The binder covers a patch on an HNH domain-containing protein from Aeromonas, where helices and loops present a tryptophan, a methionine, prolines and alanines alongside polar side chains such as arginine, threonine and glutamine.

Target sequence: MGNIAKQRHQAAVRQSFHCFYCGLPMWEASPAALMQQYRLTPAEARLLQCTGEHLQPRGEGGSNQTVNIVAACRHCNGTRHKTPKVLSPEQYQKKVRARVGKGGWFPKGITSKVKGNKTNGV

Starting minibinder, 67 residues long: SRMKELIRIITIVQKPIGEVSDKTPDEAFKELAKFSTEDIIAQMRKMGVSEQDIEEAMGMVAVVRDQ

The two are predicted to dock like this:
């Protein structure tokens, strides 16, 4: 229980704070930097909150060990849990990335803000 | 009162049974941003909002104020 947040953080670091499923950037403690960088609203930012995701179901020898946990955004993780396990993590990733690539999966505006050309530095 | 109602809308963790709000979270953040940071934090603590959730919310408030 107390080890889950640590394992999620470690996974997020390994993934450079990009969602395992959709590949979009995530935030953990404070959304402010991400919101300012991409001009997101609070509702848009909540979808990109970093969460923990177990790759292997408990009934198949899954555990809370680091190797079994990845970081996924709240939207991808929440959507996956709306239905029983139908797709493997890899199949779900392919589905999600294909839909994101077509401009779907997320509410309008989020993907273009995050994946669009951001040329403003300092 | 009004601040407490706005805080309930933006904190998904606190969902009273049967309570429905006609404001979106984004609308609630805009209104909440008009209150002082100190007052918002004090009210969140009084309502039992975790320190992590307070940090999340106040980060969003700060950005909303800049817009």
């Amino acid at each position: 229980m107390g080890n889950i947040a640590k394992q999620r953080h470690q996974a997020a670091v390994r993934q450079s704070f990009h969602c395992f499923y959709c590949g979009l950037p995530m935030w953990e403690a404070s959304p402010a930097a991400l919101m300012q960088q991409y001009r997101l609203t609070p509702a848009e930012a909540r979808l990109l909150q970093c969460t923990g995701e177990h790759l292997q179901p408990r009934g198949e020898g899954g555990s809370n060990q680091t190797v079994n946990i990845v970081a996924a955004c709240r939207h991808c993780n929440g959507t996956r849990h709306k239905t029983p396990k139908v797709l493997s993590p890899e199949q779900y990733q392919k589905k999600v990335r294909a839909r994101v690539g077509k401009g779907g999966w997320f509410p309008k505006g989020i993907t273009s803000k995050v994946k669009g050309n951001k040329t403003n530095g300092v | 009162s009004r601040m407490k109602e706005l805080i309930r809308i933006i904190t998904i963790v606190q969902k009273p049974i049967g309570e429905v709000s006609d404001k979106t979270p984004d609308e609630a953040f805009k209104e909440l941003a008009k209150f002082s940071t100190e007052d918002i934090i004090a009210q969140m603590r009084k309502m039992g909002v975790s320190e992590q959730d307070i940090e999340e919310a106040m980060g969003m408030v700060a950005v909303v104020r800049d817009q």

At the start, binder helix 4 lays Glu55, Glu56, Met60, Val63 and Val64 across the target's Trp27, Ala29, Pro31, Ala32, Met35, Gln36, Pro42 and Arg46. In binder helix 2, Asp26 hydrogen-bonds to target Thr41 and the Ala43 backbone, while Phe29 rests on target Pro42. Ile12, in binder helix 1, meets target Arg46.

All structures and outcomes here come from computed predictions, not measurements. Each design is compared with the reference, meaning the best design so far.

## Design 1: D66E

Keep or toss D66E, as far as binding goes? Toss; predicted binding worsens greatly. Asp66, near the end of binder helix 4, only grazes target Gln36, yet with glutamate the binder has no reliable placement. The charge is the same and the side chain just one carbon longer, so this faint contact does not explain the loss.

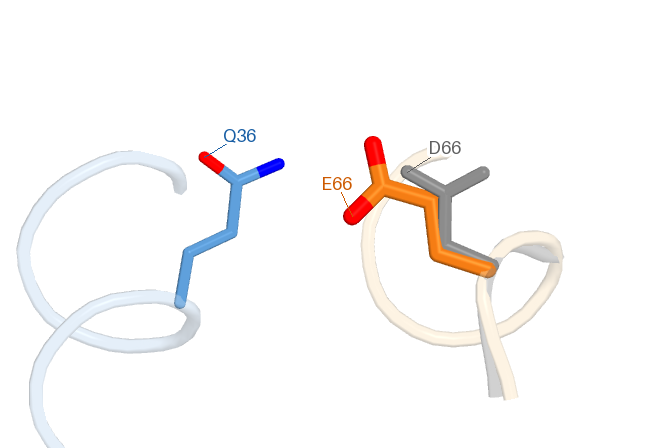
D66E laid onto the reference pose beside target Gln36, with the old side chain gray, the new one orange and target residues blue. Each close-up shows one of several predicted models, with close polar atoms joined by dashes; the description keeps to bonds found in a majority of the models.

## Design 2: G59F

Is the G59F variant worse at binding than the reference? Yes, it is predicted to be far worse. Gly59 in binder helix 4 lightly brushes target Ser30 and Ala32, and phenylalanine leaves the complex uncertain. Glycine has no side chain, so it may allow a close approach that a ring obstructs.

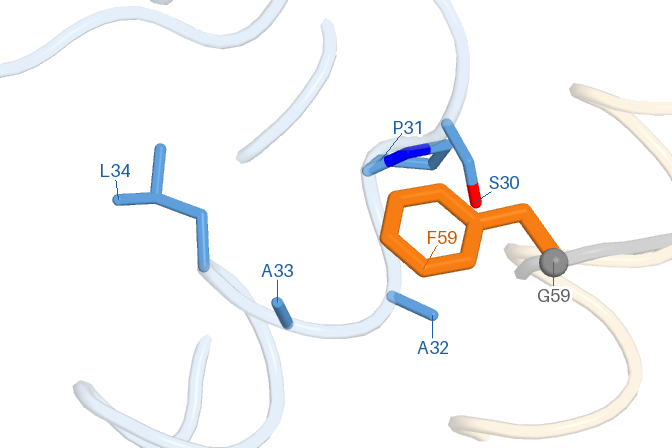
G59F laid onto the reference pose, with target residues Ser30 through Leu34.

## Design 3: E56N

Does E56N leave affinity intact? No, predicted affinity drops sharply. Glu56 in binder helix 4 lies against target Trp27, whereas the asparagine variant finds no convincing pose. Asparagine is shorter and still polar, so it probably offers the indole ring less nonpolar surface than the stem of glutamate does.

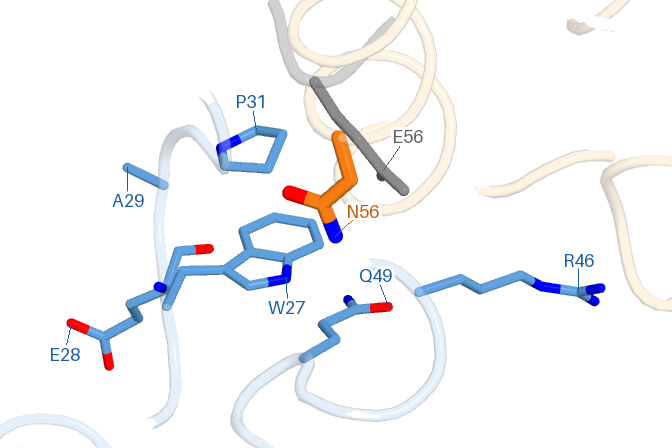
E56N with nearby target residues, including Trp27, Ala29 and Pro31.

## Design 4: G59Y

Is G59Y favourable or unfavourable for binding? Strongly unfavourable, by prediction. The light touch of binder Gly59 on target Ser30 and Ala32 again gives way to an unreliable complex. Tyrosine's hydroxyl brings no rescue, which suggests that the bulk it shares with phenylalanine is the problem.

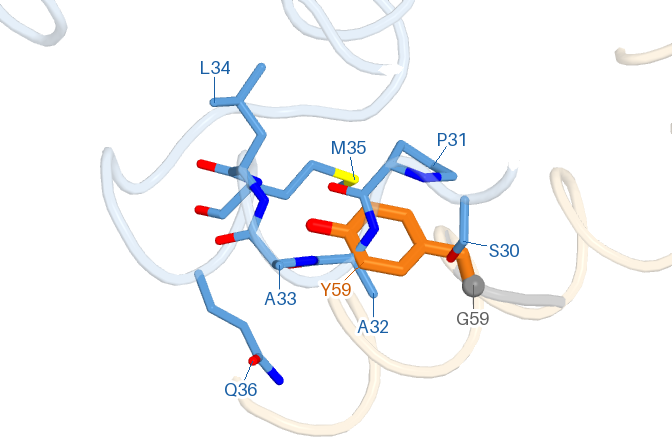
G59Y overlaid on the reference pose, with target residues Ser30 through Gln36.

## Design 5: M60W

What is the binding verdict on M60W? Unfavourable, with much weaker binding expected. Met60 in binder helix 4 nestles among target Trp27, Pro31, Met35, Pro42 and Arg46; with tryptophan, no trustworthy arrangement emerges. A flexible methionine can bend to fit such surroundings, which a broad, rigid indole presumably cannot.

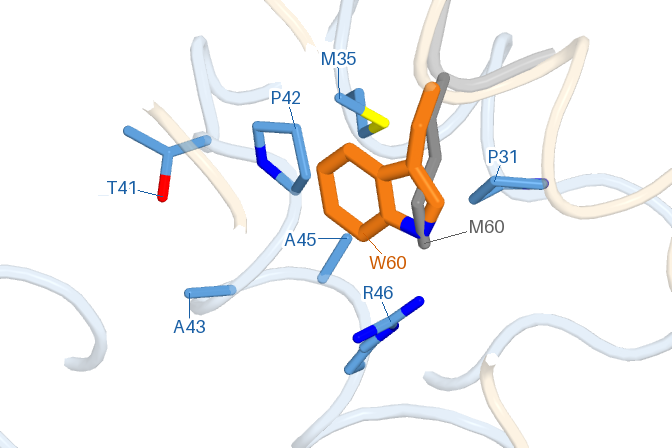
M60W laid onto the reference pose, with target residues including Pro31, Met35, Pro42 and Arg46.

## Design 6: I12L

Does I12L compromise binding? Yes, modelled binding is severely compromised. Ile12 in binder helix 1 leans on target Arg46, while the leucine variant cannot be placed with confidence. The two side chains match in size but branch at different carbons, so shape seems to matter, either against the arginine or within the binder.

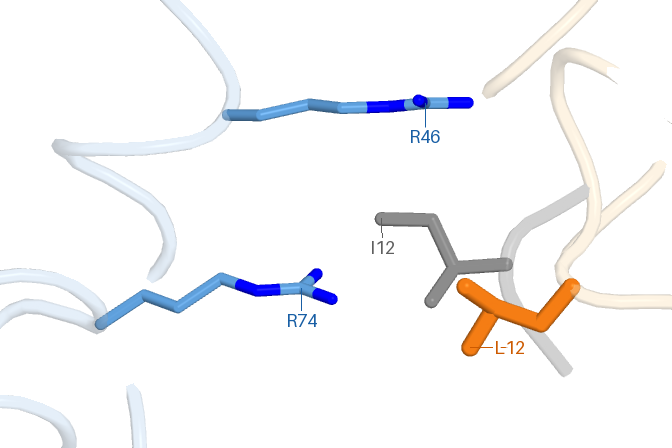
I12L overlaid on the reference pose, with target Arg46 and Arg74.

## Design 7: E56I

Is E56I one to keep or to toss? Keep; predicted binding improves greatly. Binder Glu56 packs against target Trp27, and isoleucine retains that contact while adding target Pro31. A hydrophobic side chain probably suits these two rings better than a carboxylate, which is costly to shield from water. The gain comes even though binder Met60 loses touch with target Trp27 and Arg46. E56I is carried forward in the new reference.

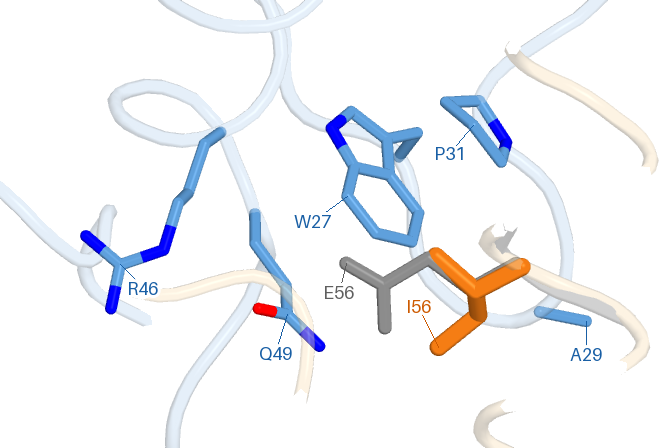
E56I with target residues including Trp27, Pro31 and Arg46.

## Design 8: G59I

Does the G59I variant bind worse than the reference? Yes, it is computed to be worse. Where binder Gly59 hardly meets the target, isoleucine presses on target Ser30, Pro31 and Ala32, but binder Ile56 loses its contact with that proline. The added packing appears to displace a more useful interaction.

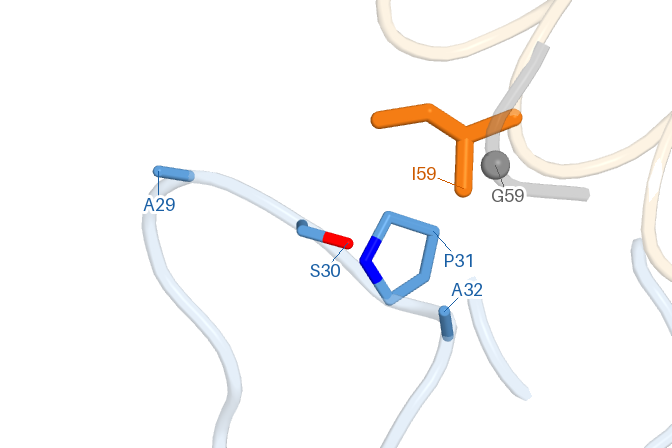
G59I beside target Ala29, Ser30, Pro31 and Ala32.

## Design 9: V13S

Is affinity intact after V13S? Yes, predicted affinity is about the same. Neither valine nor serine at this position in binder helix 1 makes a lasting contact with the target, which may be why a smaller, polar side chain is tolerated. The reference keeps Val13.

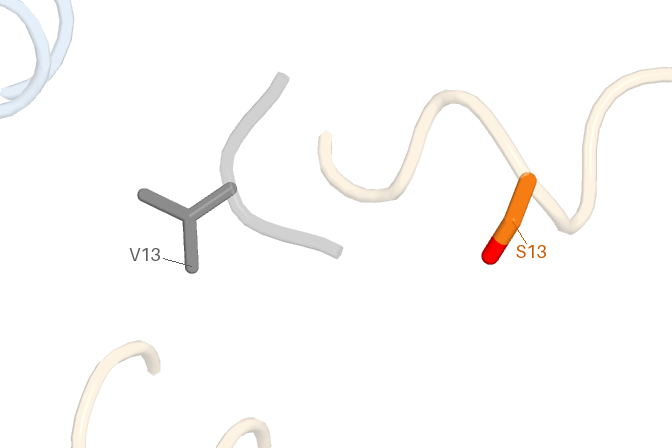
V13S with the old binder laid onto the new pose and no target residue near enough to draw.

## Design 10: K15S

Would K15S be favourable or unfavourable for binding? Favourable, according to the prediction. Lys15, in a binder loop, has no stable target contact, whereas Ser15 makes a backbone hydrogen bond with target Arg46. Nearby, binder Ile17 gains packing against target Arg46 and Arg74, although binder Asp26 stops packing against target Ala43.

Because the new bond involves backbone, serine may act by letting the loop settle differently. Removing a positive charge near arginines could also help. K15S joins E56I in the reference.

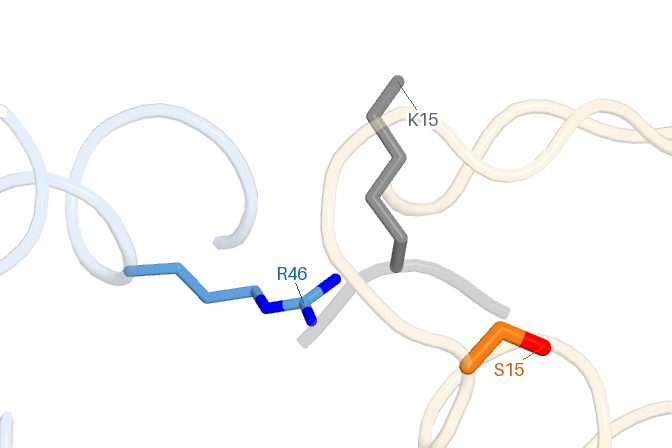
K15S beside target Arg46.

## Design 11: G59I with Ser15 present

What is the verdict on G59I in this reference? Unfavourable: computed binding is far weaker. Isoleucine again turns the glancing contact of binder Gly59 into packing on target Ser30, Pro31 and Ala32. This time the pose shifts, binder Ser15 loses its bond to target Arg46, and binder Ile17 leaves target Arg46 and Arg74. Bulk on helix 4 seems to pry the loop away from its partners.

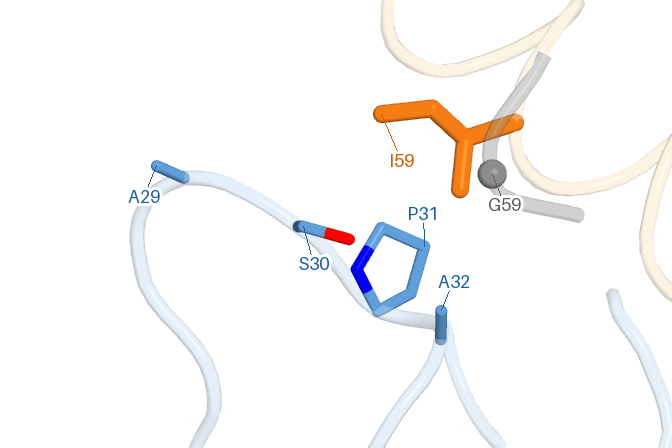
G59I with target residues Ala29 through Ala32.

## Design 12: F29I

Is binding compromised by F29I? Yes, it is predicted to weaken. Both phenylalanine and isoleucine at this site in binder helix 2 touch target Pro42. However, binder Ser15 loses its bond to target Arg46, and binder Ile17 its packing on target Arg46 and Arg74. Aromatic rings pair well with proline, and this one may also help hold the binder so that its loop can engage.

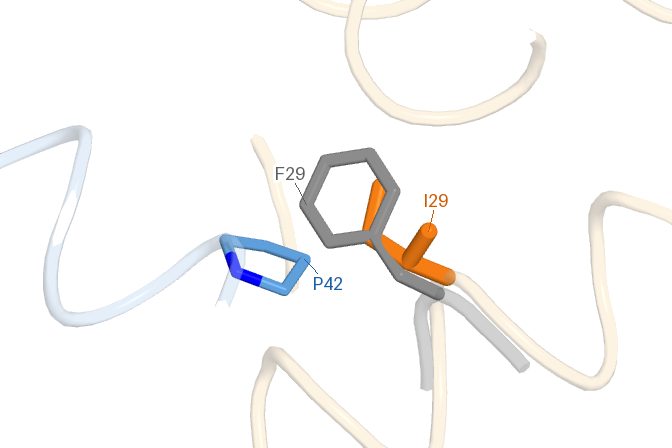
F29I beside target Pro42.

## Design 13: I17G

Should I17G be kept or tossed? Tossed; modelled binding worsens. Ile17 in the binder loop rests against target Arg46, Leu47 and Arg74, while glycine holds no steady contact. The bond from binder Ser15 to target Arg46 also disappears. Arginine has a hydrocarbon stem beneath its charged tip, and isoleucine likely anchors the loop on those stems and the leucine, whereas glycine leaves it freer to move.

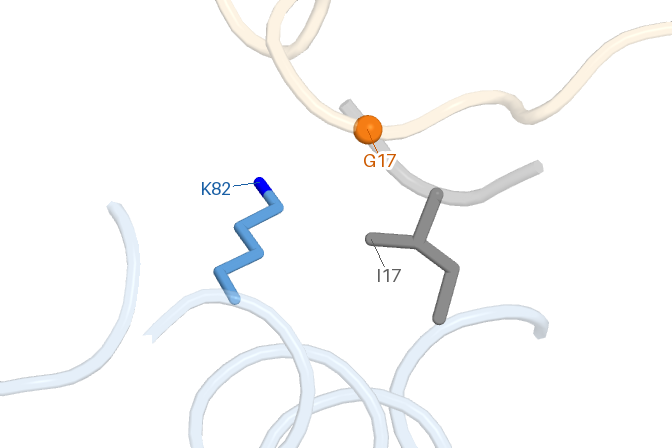
I17G with the old binder laid onto the new pose, showing target Lys82.

## Design 14: V13I

Is the V13I variant a worse binder than the reference? Yes, it is expected to be far worse. In this reference binder Val13 skims target Arg46, and isoleucine instead skims target Arg74. Such marginal contacts do not account for the drop. Since serine is tolerated in the earlier reference, limited room is one possible reason.

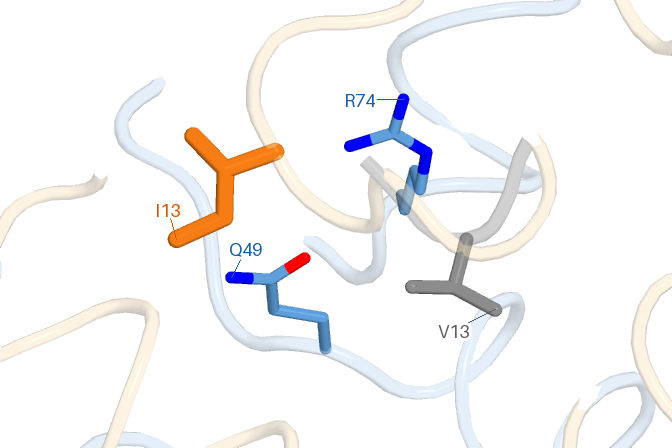
V13I with the old binder laid onto the new pose, showing target Gln49 and Arg74.

## Design 15: I56N

Does I56N preserve affinity? No, computed affinity falls steeply. Binder Ile56 covers target Trp27 and Pro31, and with asparagine the binding geometry is once more uncertain. The results for isoleucine, glutamate and asparagine together suggest that this position rewards nonpolar surface that can reach the target's rings.

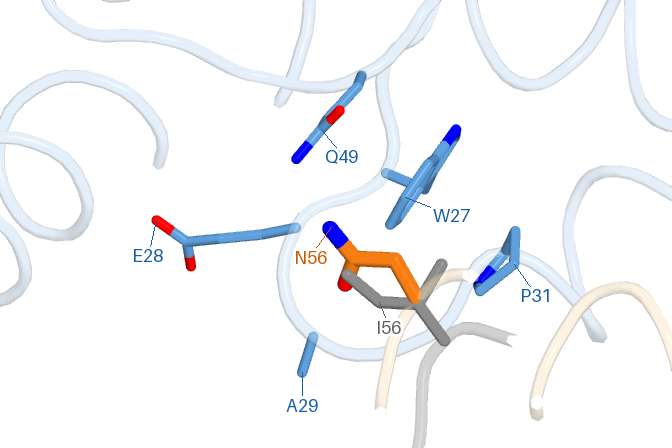
I56N with target residues including Trp27, Ala29 and Pro31.

## Design 16: F29W

Does F29W count as favourable or unfavourable? Unfavourable for predicted binding. Tryptophan sits on target Pro42 just as binder Phe29 does, so the contacts alone give no explanation. An aromatic ring is apparently not sufficient, and the larger one may fit less neatly.

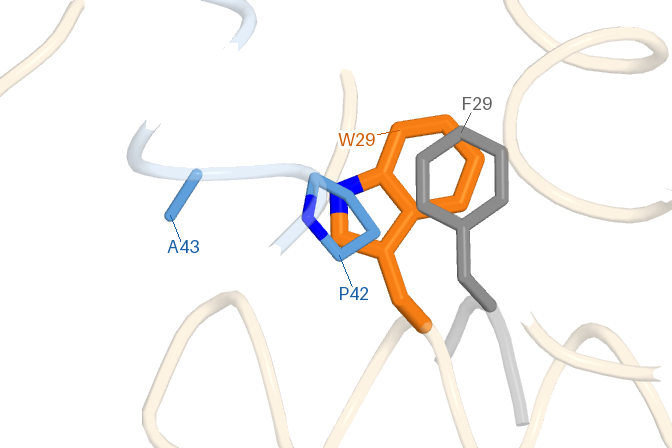
F29W beside target Pro42 and Ala43.

## Design 17: G59E

What verdict does G59E receive? Unfavourable, with far weaker binding predicted. Unlike binder Gly59, glutamate packs against target Ser30, Pro31 and Ala32, and hydrogen-bonds to that serine and the alanine's backbone. Meanwhile binder Ser15 parts from target Arg46, and binder Ile17 from target Arg46 and Arg74. As with isoleucine, making room for a side chain here seems to cost more elsewhere than the local contacts repay.

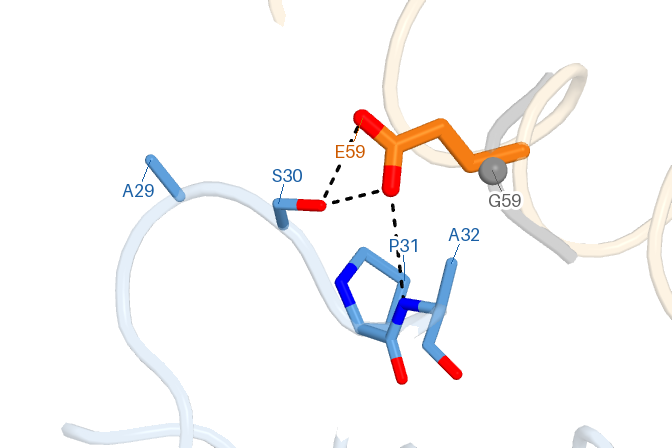
G59E beside target Ala29, Ser30, Pro31 and Ala32.

## Design 18: P25Y

Does P25Y compromise binding? No, it strengthens predicted binding. Pro25 in binder helix 2 has no persistent target contact, but tyrosine reaches target Pro42, Ala43 and Arg46. Binder Asp22 also comes to rest on target Ala43. The broad ring plausibly covers nonpolar surface on the proline, the alanine and the arginine's stem that the compact original cannot reach. P25Y is carried into the reference.

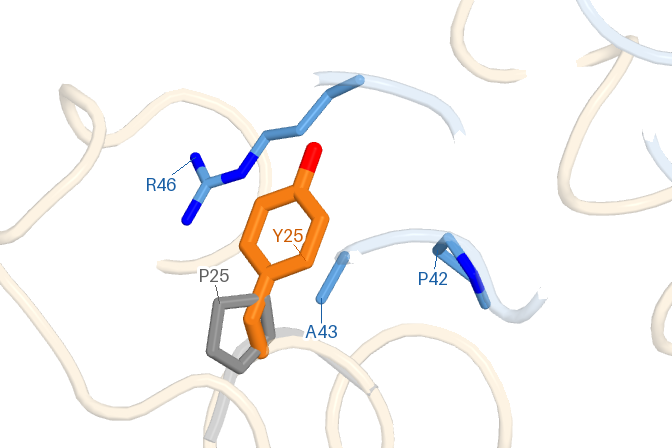
P25Y with target Pro42, Ala43 and Arg46.

## Design 19: F29M

Is the F29M variant worse at binding than the reference? Yes, it is modelled as worse. Methionine preserves the contact of binder Phe29 with target Pro42, yet binder Ser15 and Ile17 both lose their hold on target Arg46. With branched, larger and flexible replacements all falling short, phenylalanine's particular size and flat shape seem to matter.

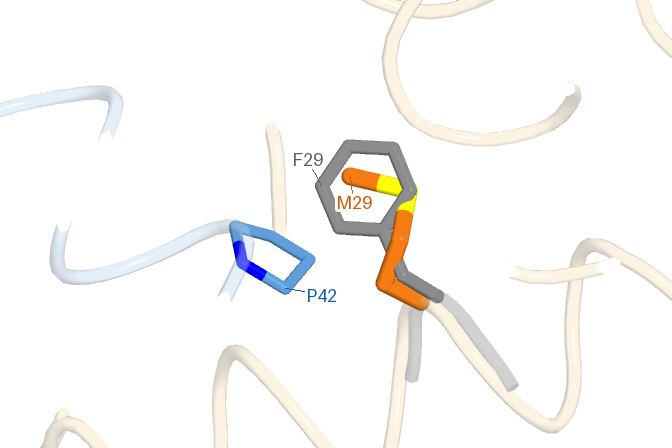
F29M beside target Pro42.

## What the target wants

The best design overall combines E56I, K15S and P25Y. Its interface is predicted with confidence, and its computed binding is far better than that of the start.

Final sequence: SRMKELIRIITIVQSPIGEVSDKTYDEAFKELAKFSTEDIIAQMRKMGVSEQDIEIAMGMVAVVRDQ

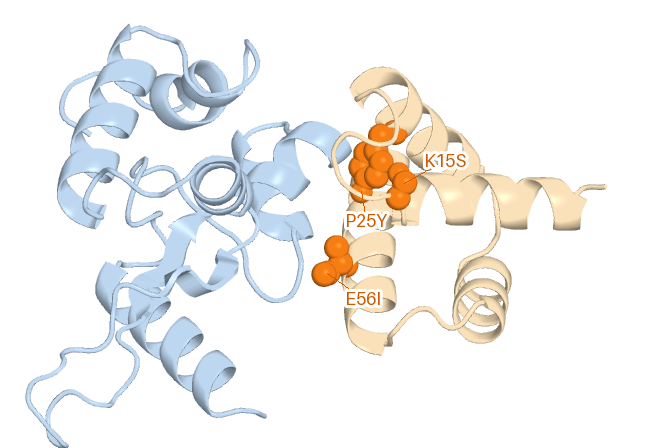
The whole final complex, with the target pale blue, the binder pale orange and the side chains from K15S, P25Y and E56I as orange spheres.

The predictions favour a hydrophobic face on binder helix 4. Binder Ile56 covers target Trp27 and Pro31, and the binder's flexible Met60 fits among target Pro31, Met35, Pro42 and Arg46. Binder Val63 and Val64 extend this face, although no substitution tests them. Binder position 59 does best as glycine, probably because the helix passes close to the target there.

Around target Pro42, the predictions favour two aromatic residues on binder helix 2, Tyr25 and Phe29. Beside them, the binder's untested Asp26 supplies hydrogen bonds to target Thr41 and the Ala43 backbone. In the binder loop, they favour the small, neutral Ser15, with its backbone bond to target Arg46, and the hydrophobic Ile17 against target Arg46, Leu47 and Arg74.

The binder substitutions that the predictions discourage are polar residues at 56, bulk at 59, tryptophan at 60, glycine at 17 and each tested replacement of Phe29. Even the conservative I12L, V13I and D66E carry large predicted penalties. Added contacts tend to improve modelled binding only when the rest of the interface stays largely in place.